Target: C2 domain-containing protein from Mesangiospermae

Target sequence: MEHLHGLLRIHVHRGVNLAKRDVLSSDPYVIVRMGKQKLKTRVVNKNVNPEWNEDLTLSVDDTNLPVKIFVYDRDTFSLDDKMGDAEFQIGPFVEALRMELNGLPSGTIITRVQPNRENCLAEESCIIWTEGKVVQNLVLRLQKCREW

Starting binder: GYNSPNSPDDGATFYGRYVRIAKKKFPKLYKKLMKALKSGDQKAINKAVDEVEAAVKALEAKEAQ

The two are predicted to dock like this:
Amino acid sequence: MEHLHGLLRIHVHRGVNLAKRDVLSSDPYVIVRMGKQKLKTRVVNKNVNPEWNEDLTLSVDDTNLPVKIFVYDRDTFSLDDKMGDAEFQIGPFVEALRMELNGLPSGTIITRVQPNRENCLAEESCIIWTEGKVVQNLVLRLQKCREW
Amino acid sequence: GYNSPNSPDDGATFYGRYVRIAKKKFPKLYKKLMKALKSGDQKAINKAVDEVEAAVKALEAKEAQ
């Protein structure tokens, strides 16, 4: 029986302006990794602004592992091209879960995580208490030059 | 270089408390969740998570009365 500490459910909504240099279209899909886990969305054909609207759920064992996001362009006749990647840490979730949150109104912002040079946030990301759960909104910038 | 802006415009939700309660109070649902996790079937996983959440919320609503 696997040892399970928690689950992280990620809603992969959409990508914006996912075009390769010198190519006007792409067939993008998303891979999510955490440790040894690898999950992927469906492919959205011929769309540089894809809407996946998929939930990918990770089992969480080590909260110090980053969640890594990879976006690829599906190619029928050659290897898929990496379009970019990003990552985020779940540390802010863990800190919020240690707080006494019962009794707070739904929609209460617990913390605001600002974009900076060290993270992949494109805009402010809020950790919110809602309906008995801790949730985080995320808008990530992809980088082609990142390691991996 | 600088890449074009990209955004999976996403939400992330953590289910630590629900999983702990399900393990203790709803062992059949917990086993279904663990089986789904092992299979890798995201639709089955998400359905099992929804079932666990519903069961725990119902239990907590009853205990709050």

All structures and binding outcomes described here were predicted computationally, and none has been measured.

## Step 1: G1I/M34Y

After G1I/M34Y, predicted affinity for the target was lower, so the starting design remained the parent, the best design so far. Binder I1 only grazed the target around V139, L140 and L142, while binder N3 lost its contact with L142. In helix 2, M34 had rested against target L4, whereas Y34 met target E2 instead.

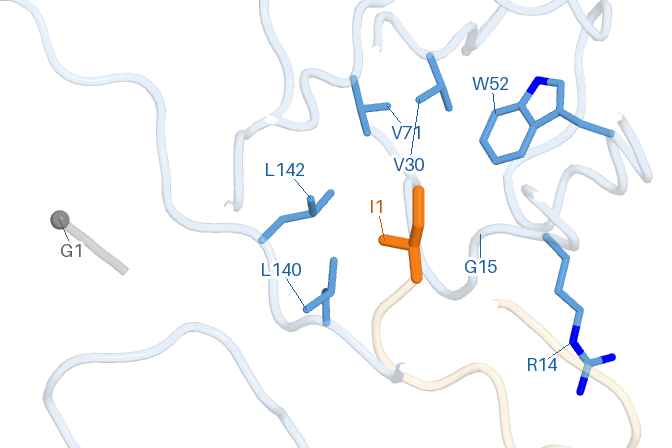
G1I near target R14, L140 and L142, with the parent laid onto the new pose (old residue gray, new orange, target blue). In every panel, a dashed line is a polar contact in that particular model; the text goes by what most predictions agree on, which may be fewer bonds.

## Step 2: A12L/G16S

The A12L/G16S variant showed essentially unchanged predicted binding and was not kept. On the binder's strand, L12 retained alanine's contacts with target L8 and F93 and also reached I10, F88 and L138. In helix 1, S16 hydrogen-bonded to the target's H5 backbone. Losses may have offset these gains: binder F14 gave up its backbone bond to target V134, and binder Y15 and Y18 left target K133.

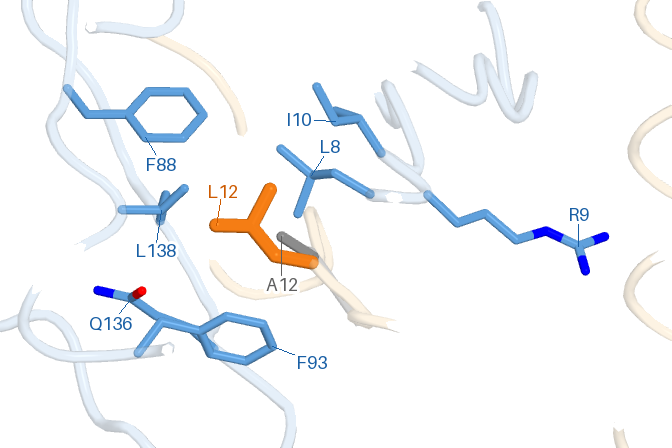
A12L among target L8, I10, F88, F93 and L138.

## Step 3: Y2D/N46E

Against the target, the Y2D/N46E form was predicted to perform worse than the parent and was dropped. Binder Y2, in the N-terminal loop, had lain against target R141. N46, in helix 3, had touched target R9 and hydrogen-bonded to T57 and the D55 backbone. The variant could not be placed reliably, so repulsion between E46 and target D55 is only a possible explanation.

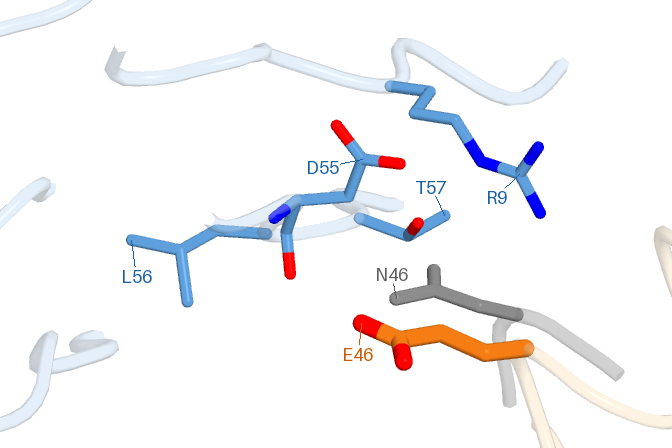
N46E with target R9, D55, L56 and T57.

## Step 4: S7P/T13Q

With S7P/T13Q in the binder's strand, computed binding stayed put, and the parent was retained. P7 gained a contact with target N137. Q13 kept threonine's backbone pairing with target R9 and contact with V135, and now hydrogen-bonded to K133. Meanwhile binder Y2 and N3 lost their contacts, perhaps cancelling any benefit.

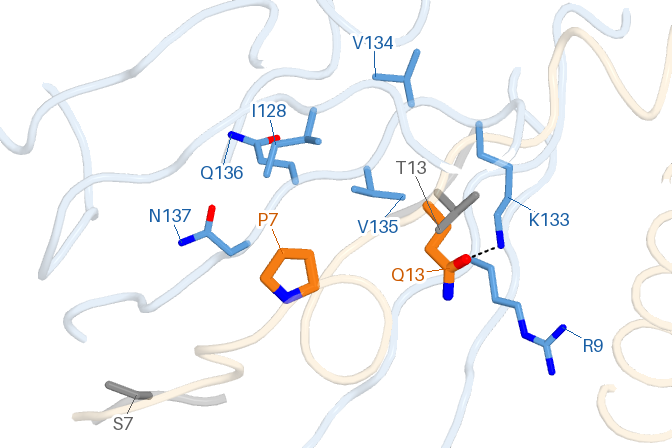
S7P/T13Q with target R9, K133, V135 and N137.

## Step 5: Y2L/F14M

For Y2L/F14M, predicted binding was steady, and neither mutation was kept. Binder position 2 shifted from target R141 to L142. On the strand, M14 covered much of phenylalanine's hydrophobic site, including target L8, V60, F93 and L97, but lost the L7 contact and the backbone bond to V134. A long, flexible nonpolar side chain seemed an adequate substitute for the ring.

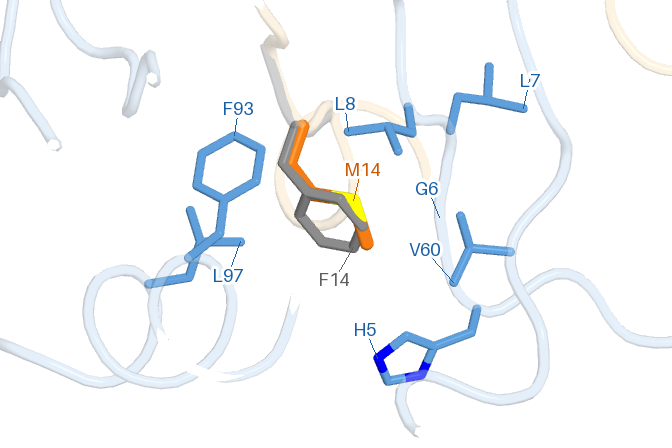
F14M among target L8, V60, F93 and L97.

## Step 6: D9E/L33F

D9E/L33F appeared to impair binding in the predictions and was discarded. Binder D9, on the strand, had only skimmed target H11, while L33 in helix 2 had sat against target L7. With no dependable bound structure for the variant, the contacts could not explain the decline.

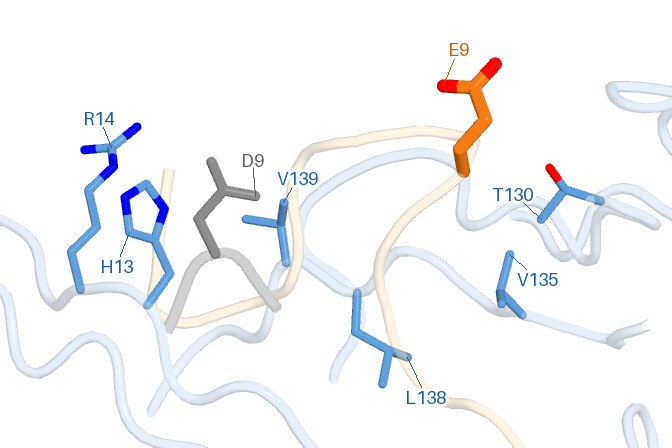
D9E near target H13, R14 and V139, with the variant laid onto the parent's pose.

## Step 7: G11E/R17Y

After G11E/R17Y, predicted affinity was higher, and this variant became the parent. On the strand, E11 preserved glycine's backbone pairing with target H11 and added a side chain that lay against V135. In helix 1, Y17 rested on target G132, whose backbone arginine had hydrogen-bonded.

Binder N6 also paired with the target's V16 backbone and binder A12 reached target F88, although binder Y2 and N3 lost their contacts. Replacing a flexible glycine may have steadied the strand, but neither mutation was tested alone.

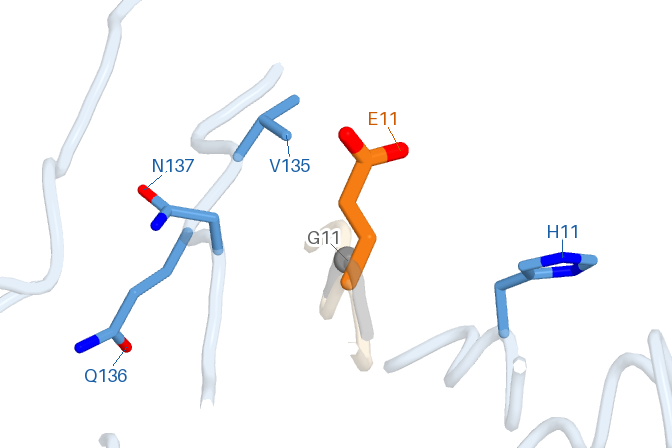
G11E beside target H11, V135 and N137.

## Step 8: E11N/N46K

The E11N/N46K variant showed poorer predicted binding and was set aside. Binder N11 kept the backbone pairing but no longer touched target V135. K46 made no lasting contact, giving up asparagine's interactions with target R9, D55 and T57, possibly because its positive charge was unwelcome beside R9. New contacts from binder Y15 and V19 apparently did not compensate.

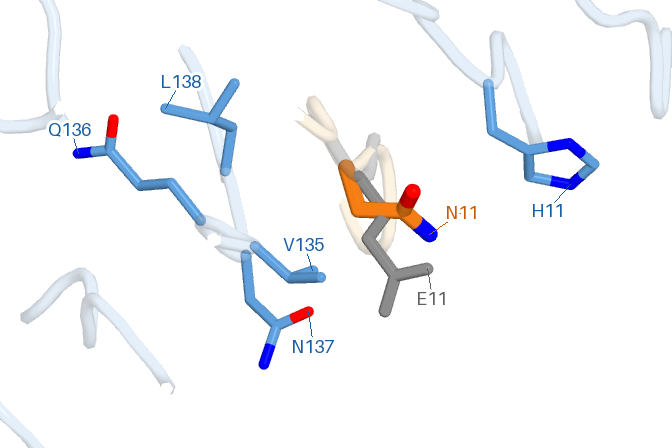
E11N beside target H11, V135 and N137.

## Step 9: F14I/D50A

The F14I/D50A form performed far worse than the parent in the predictions and was dropped. It removed both the ring lying against target G6, L7, L8 and V60 and the helix 3 salt bridge to target R9. Its placement on the target was uncertain. Isoleucine, branched close to the backbone, may have lacked the reach of phenylalanine or methionine, though D50A could also have contributed.

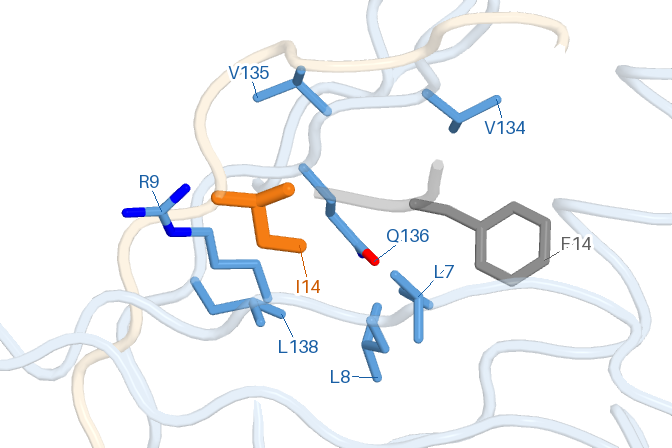
F14I near target L7, L8 and V134, with the variant laid onto the parent's pose.

## Step 10: P8A/D9N

With P8A/D9N in the strand, predicted binding went up, and both mutations were carried forward. Binder P8 had leaned on target R14 and G15; A8 instead paired with the L140 backbone and touched L142. Unlike proline, alanine has a backbone NH to donate, which plausibly helped.

Binder N9 gave up aspartate's salt bridge to target R14 but bonded to that residue's backbone, kept its pairing with H13 and reached V139. Binder S7 also paired with target V16.

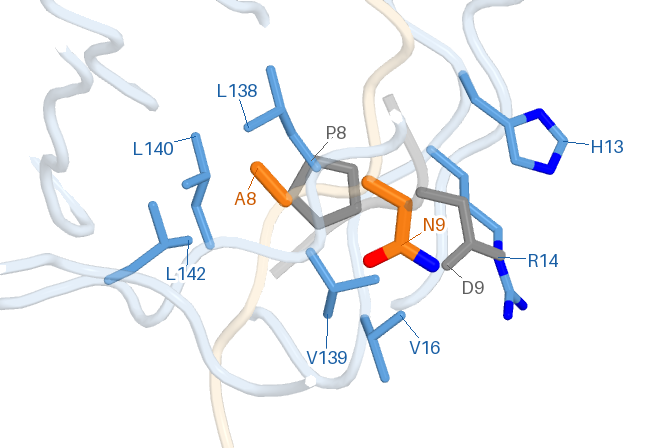
P8A/D9N with target H13, R14, L140 and L142.

## Step 11: Y17R/Q42D

For Y17R/Q42D, computed binding was lower, and the parent stood. Restoring arginine at binder position 17 left only a glancing contact with target N102 and G132. In helix 3, Q42 had lain against target L39 and L56 and hydrogen-bonded to the T57 backbone, whereas the shorter, charged D42 scarcely reached that surface. Either loss could have mattered.

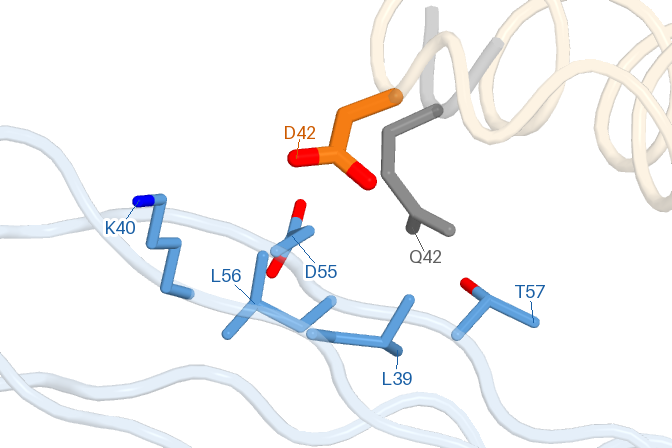
Q42D near target L39, L56 and T57.

## Step 12: E11L/N46W

E11L/N46W appeared to have little effect on predicted binding and was not adopted. Binder L11 kept the backbone pairing and the contact with target V135, adding N137. W46 lay against target R9 and D55 and still hydrogen-bonded to T57, suggesting room for an uncharged, bulky residue. Among the accompanying losses were binder D50's salt bridge to target R9 and binder Q42's contact with target L56.

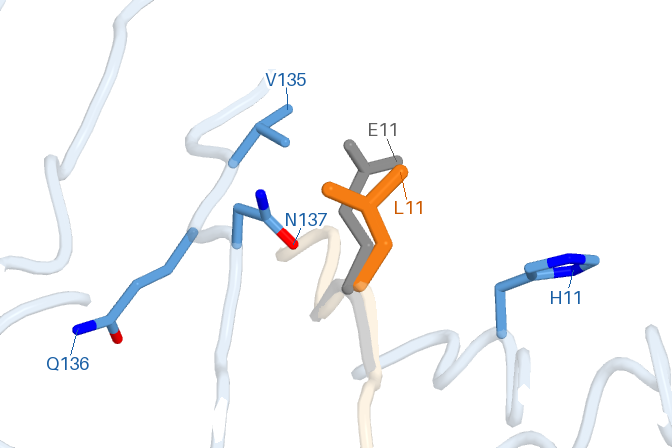
E11L beside target H11, V135 and N137.

## Step 13: Q42V/E53Q

After Q42V/E53Q, both in helix 3, predicted affinity was lower, so the parent was retained. V42 still touched target L39 and L56, but its side chain could not hydrogen-bond to the T57 backbone. Neutral Q53 lost glutamate's salt bridge to target K133 and only brushed it. The loss of these polar interactions was a likely cause, although binder A12 and Y18 also shed contacts.

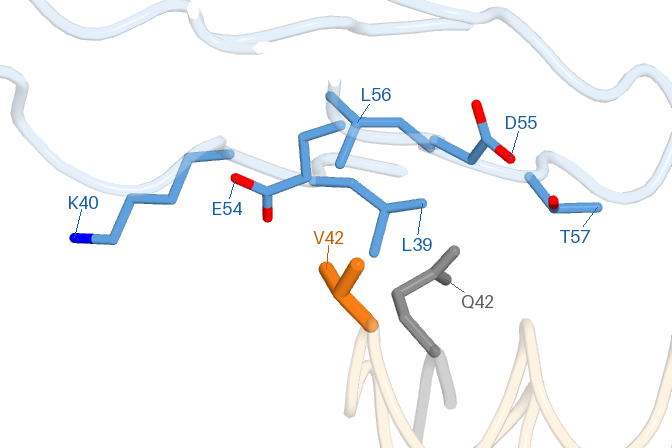
Q42V near target L39, L56 and T57.

## Step 14: L37Y/E53D

The L37Y/E53D variant showed much poorer predicted binding and was discarded. In helix 2, L37 had touched target M1, L7 and S59; Y37 left M1 and L7, met L4 and hydrogen-bonded to S59. Binder V19 also lost target L7. D53 kept the salt bridge to target K133 but no longer lay against it. Uncovering hydrophobic L7 may have been costly, though the contacts did not clearly explain so large a drop.

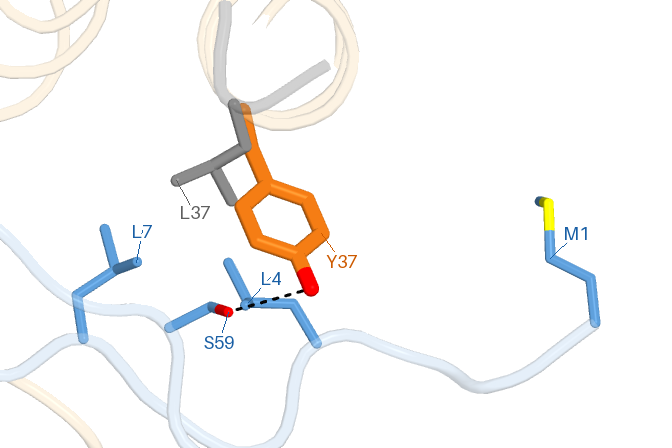
L37Y with target M1, L4, L7 and S59.

## Step 15: A12V/F14V

The A12V/F14V form was predicted to perform worse than the parent and was not kept. It settled in a different pose: binder residue 12 switched its backbone partner from target Q136 to L140, and residue 14 from V134 to L138. Both left the hydrophobic site around target F93. This suggested that a large residue at 14 helps hold the strand in register, although A12V could have shared responsibility.

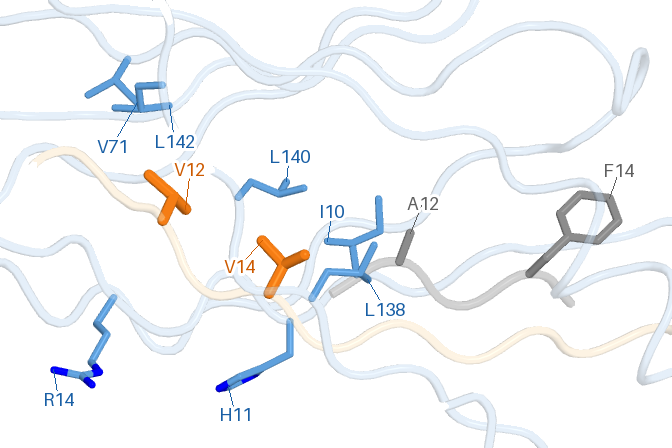
A12V/F14V near target I10, L138, L140 and L142, with the parent laid onto the new pose.

## Step 16: D10L/L59E

With D10L/L59E, modelled binding went up, giving a new parent. On the strand, L10 kept aspartate's contact with target I10 and backbone pairing with L138, and also reached V12, I69 and L140. Binder F14 gained target V94. Position 59, in helix 3, made no persistent contact before or after. Exchanging a charge for leucine in nonpolar surroundings was a plausible explanation, but the mutations were not separated.

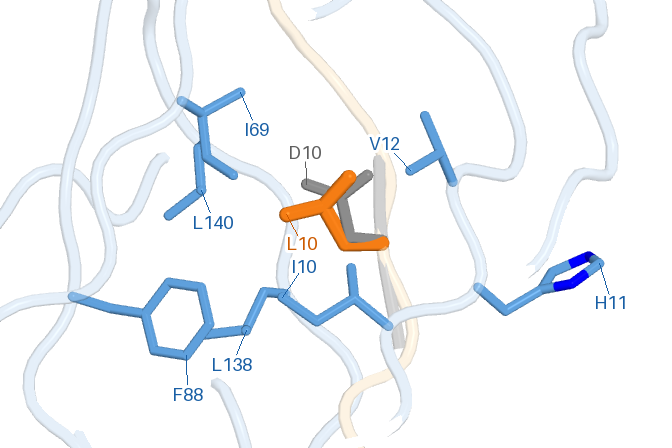
D10L among target I10, V12, I69 and L140.

## Step 17: S4A/V19F

For S4A/V19F, predicted binding was higher, and both mutations were kept. In helix 1, F19 retained valine's contacts with target L4 and G6 and exchanged L7 for H5. In the loop, A4 just grazed target V16 and A122, where serine had made no stable contact, and nearby binder N6 gained a hydrogen bond to the target's A19 backbone. The broader aromatic surface, a better-seated loop or both may have helped.

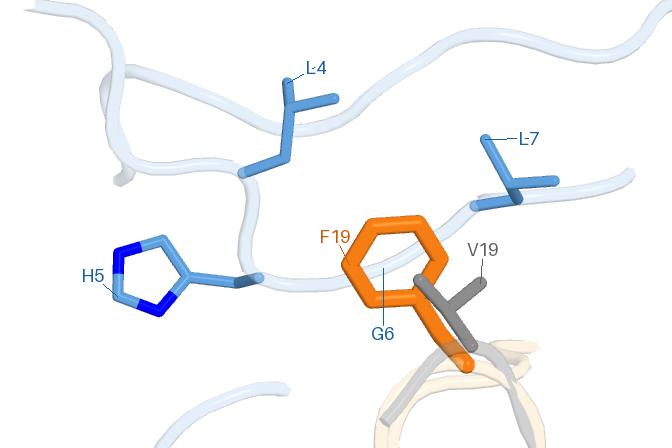
V19F beside target L4, H5, G6 and L7.

## Step 18: A8V/G16F

A8V/G16F appeared to impair predicted binding severely and was rejected. Binder V8 made the same contacts as alanine, with target L140 and L142. In helix 1, F16 pressed against target H5 and L97, which glycine had only skimmed. Binder F14 lost target H5 and V94, and binder E11 lost target N137. The new ring may have crowded F14, though a cost from valine could not be excluded.

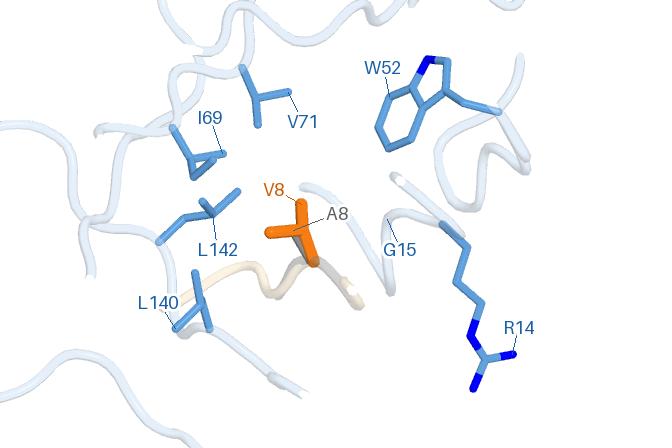
A8V near target R14, G15, L140 and L142.

## The resulting design

The best design came from step 17 and was predicted to bind far better than the start. It carried S4A/P8A/D9N/D10L/G11E/R17Y/V19F/L59E.

Final binder: GYNAPNSANLEATFYGYYFRIAKKKFPKLYKKLMKALKSGDQKAINKAVDEVEAAVKAEEAKEAQ

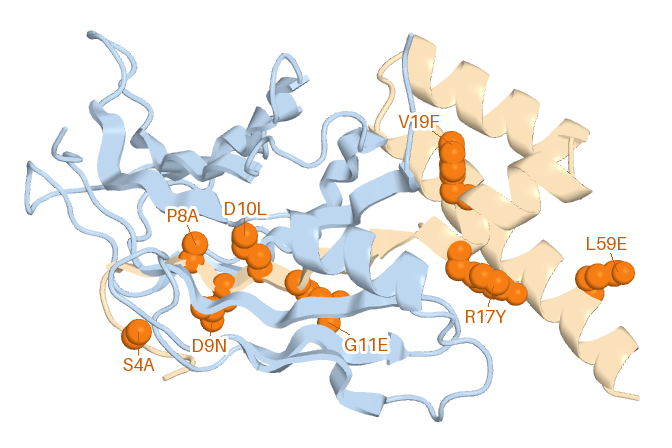
The final complex, with the target pale blue, the binder pale orange and side chains that differ from the start as orange spheres.

## What the predictions favored

Because mutations came in pairs, preferences at single positions are inferences. The predictions favored a binder strand, residues 6 to 15, pairing through its backbone with target segments L7 to N17 and V134 to L142. Alanine at 8 and asparagine at 9 suited that pairing. Along one face, they favored nonpolar residues: leucine at 10 against target I10, V12 and I69, alanine or leucine at 12 against F88 and F93, and phenylalanine or methionine at 14 against L8, V60 and L97. On the other face, glutamate or leucine at 11 covered target V135.

In the binder's helices, the favored arrangement had aromatics at 17 and 19 and leucines at 33 and 37 over target L7. Binder Q42 and N46 hydrogen-bonded to target T57, while binder D50 and E53 formed salt bridges with target R9 and K133, respectively.

The predictions argued against isoleucine or valine at binder position 14, a bulky ring at 16, aromatics at 33 or 37, a shorter side chain at 42, either charge at 46, and shortening or neutralizing E53.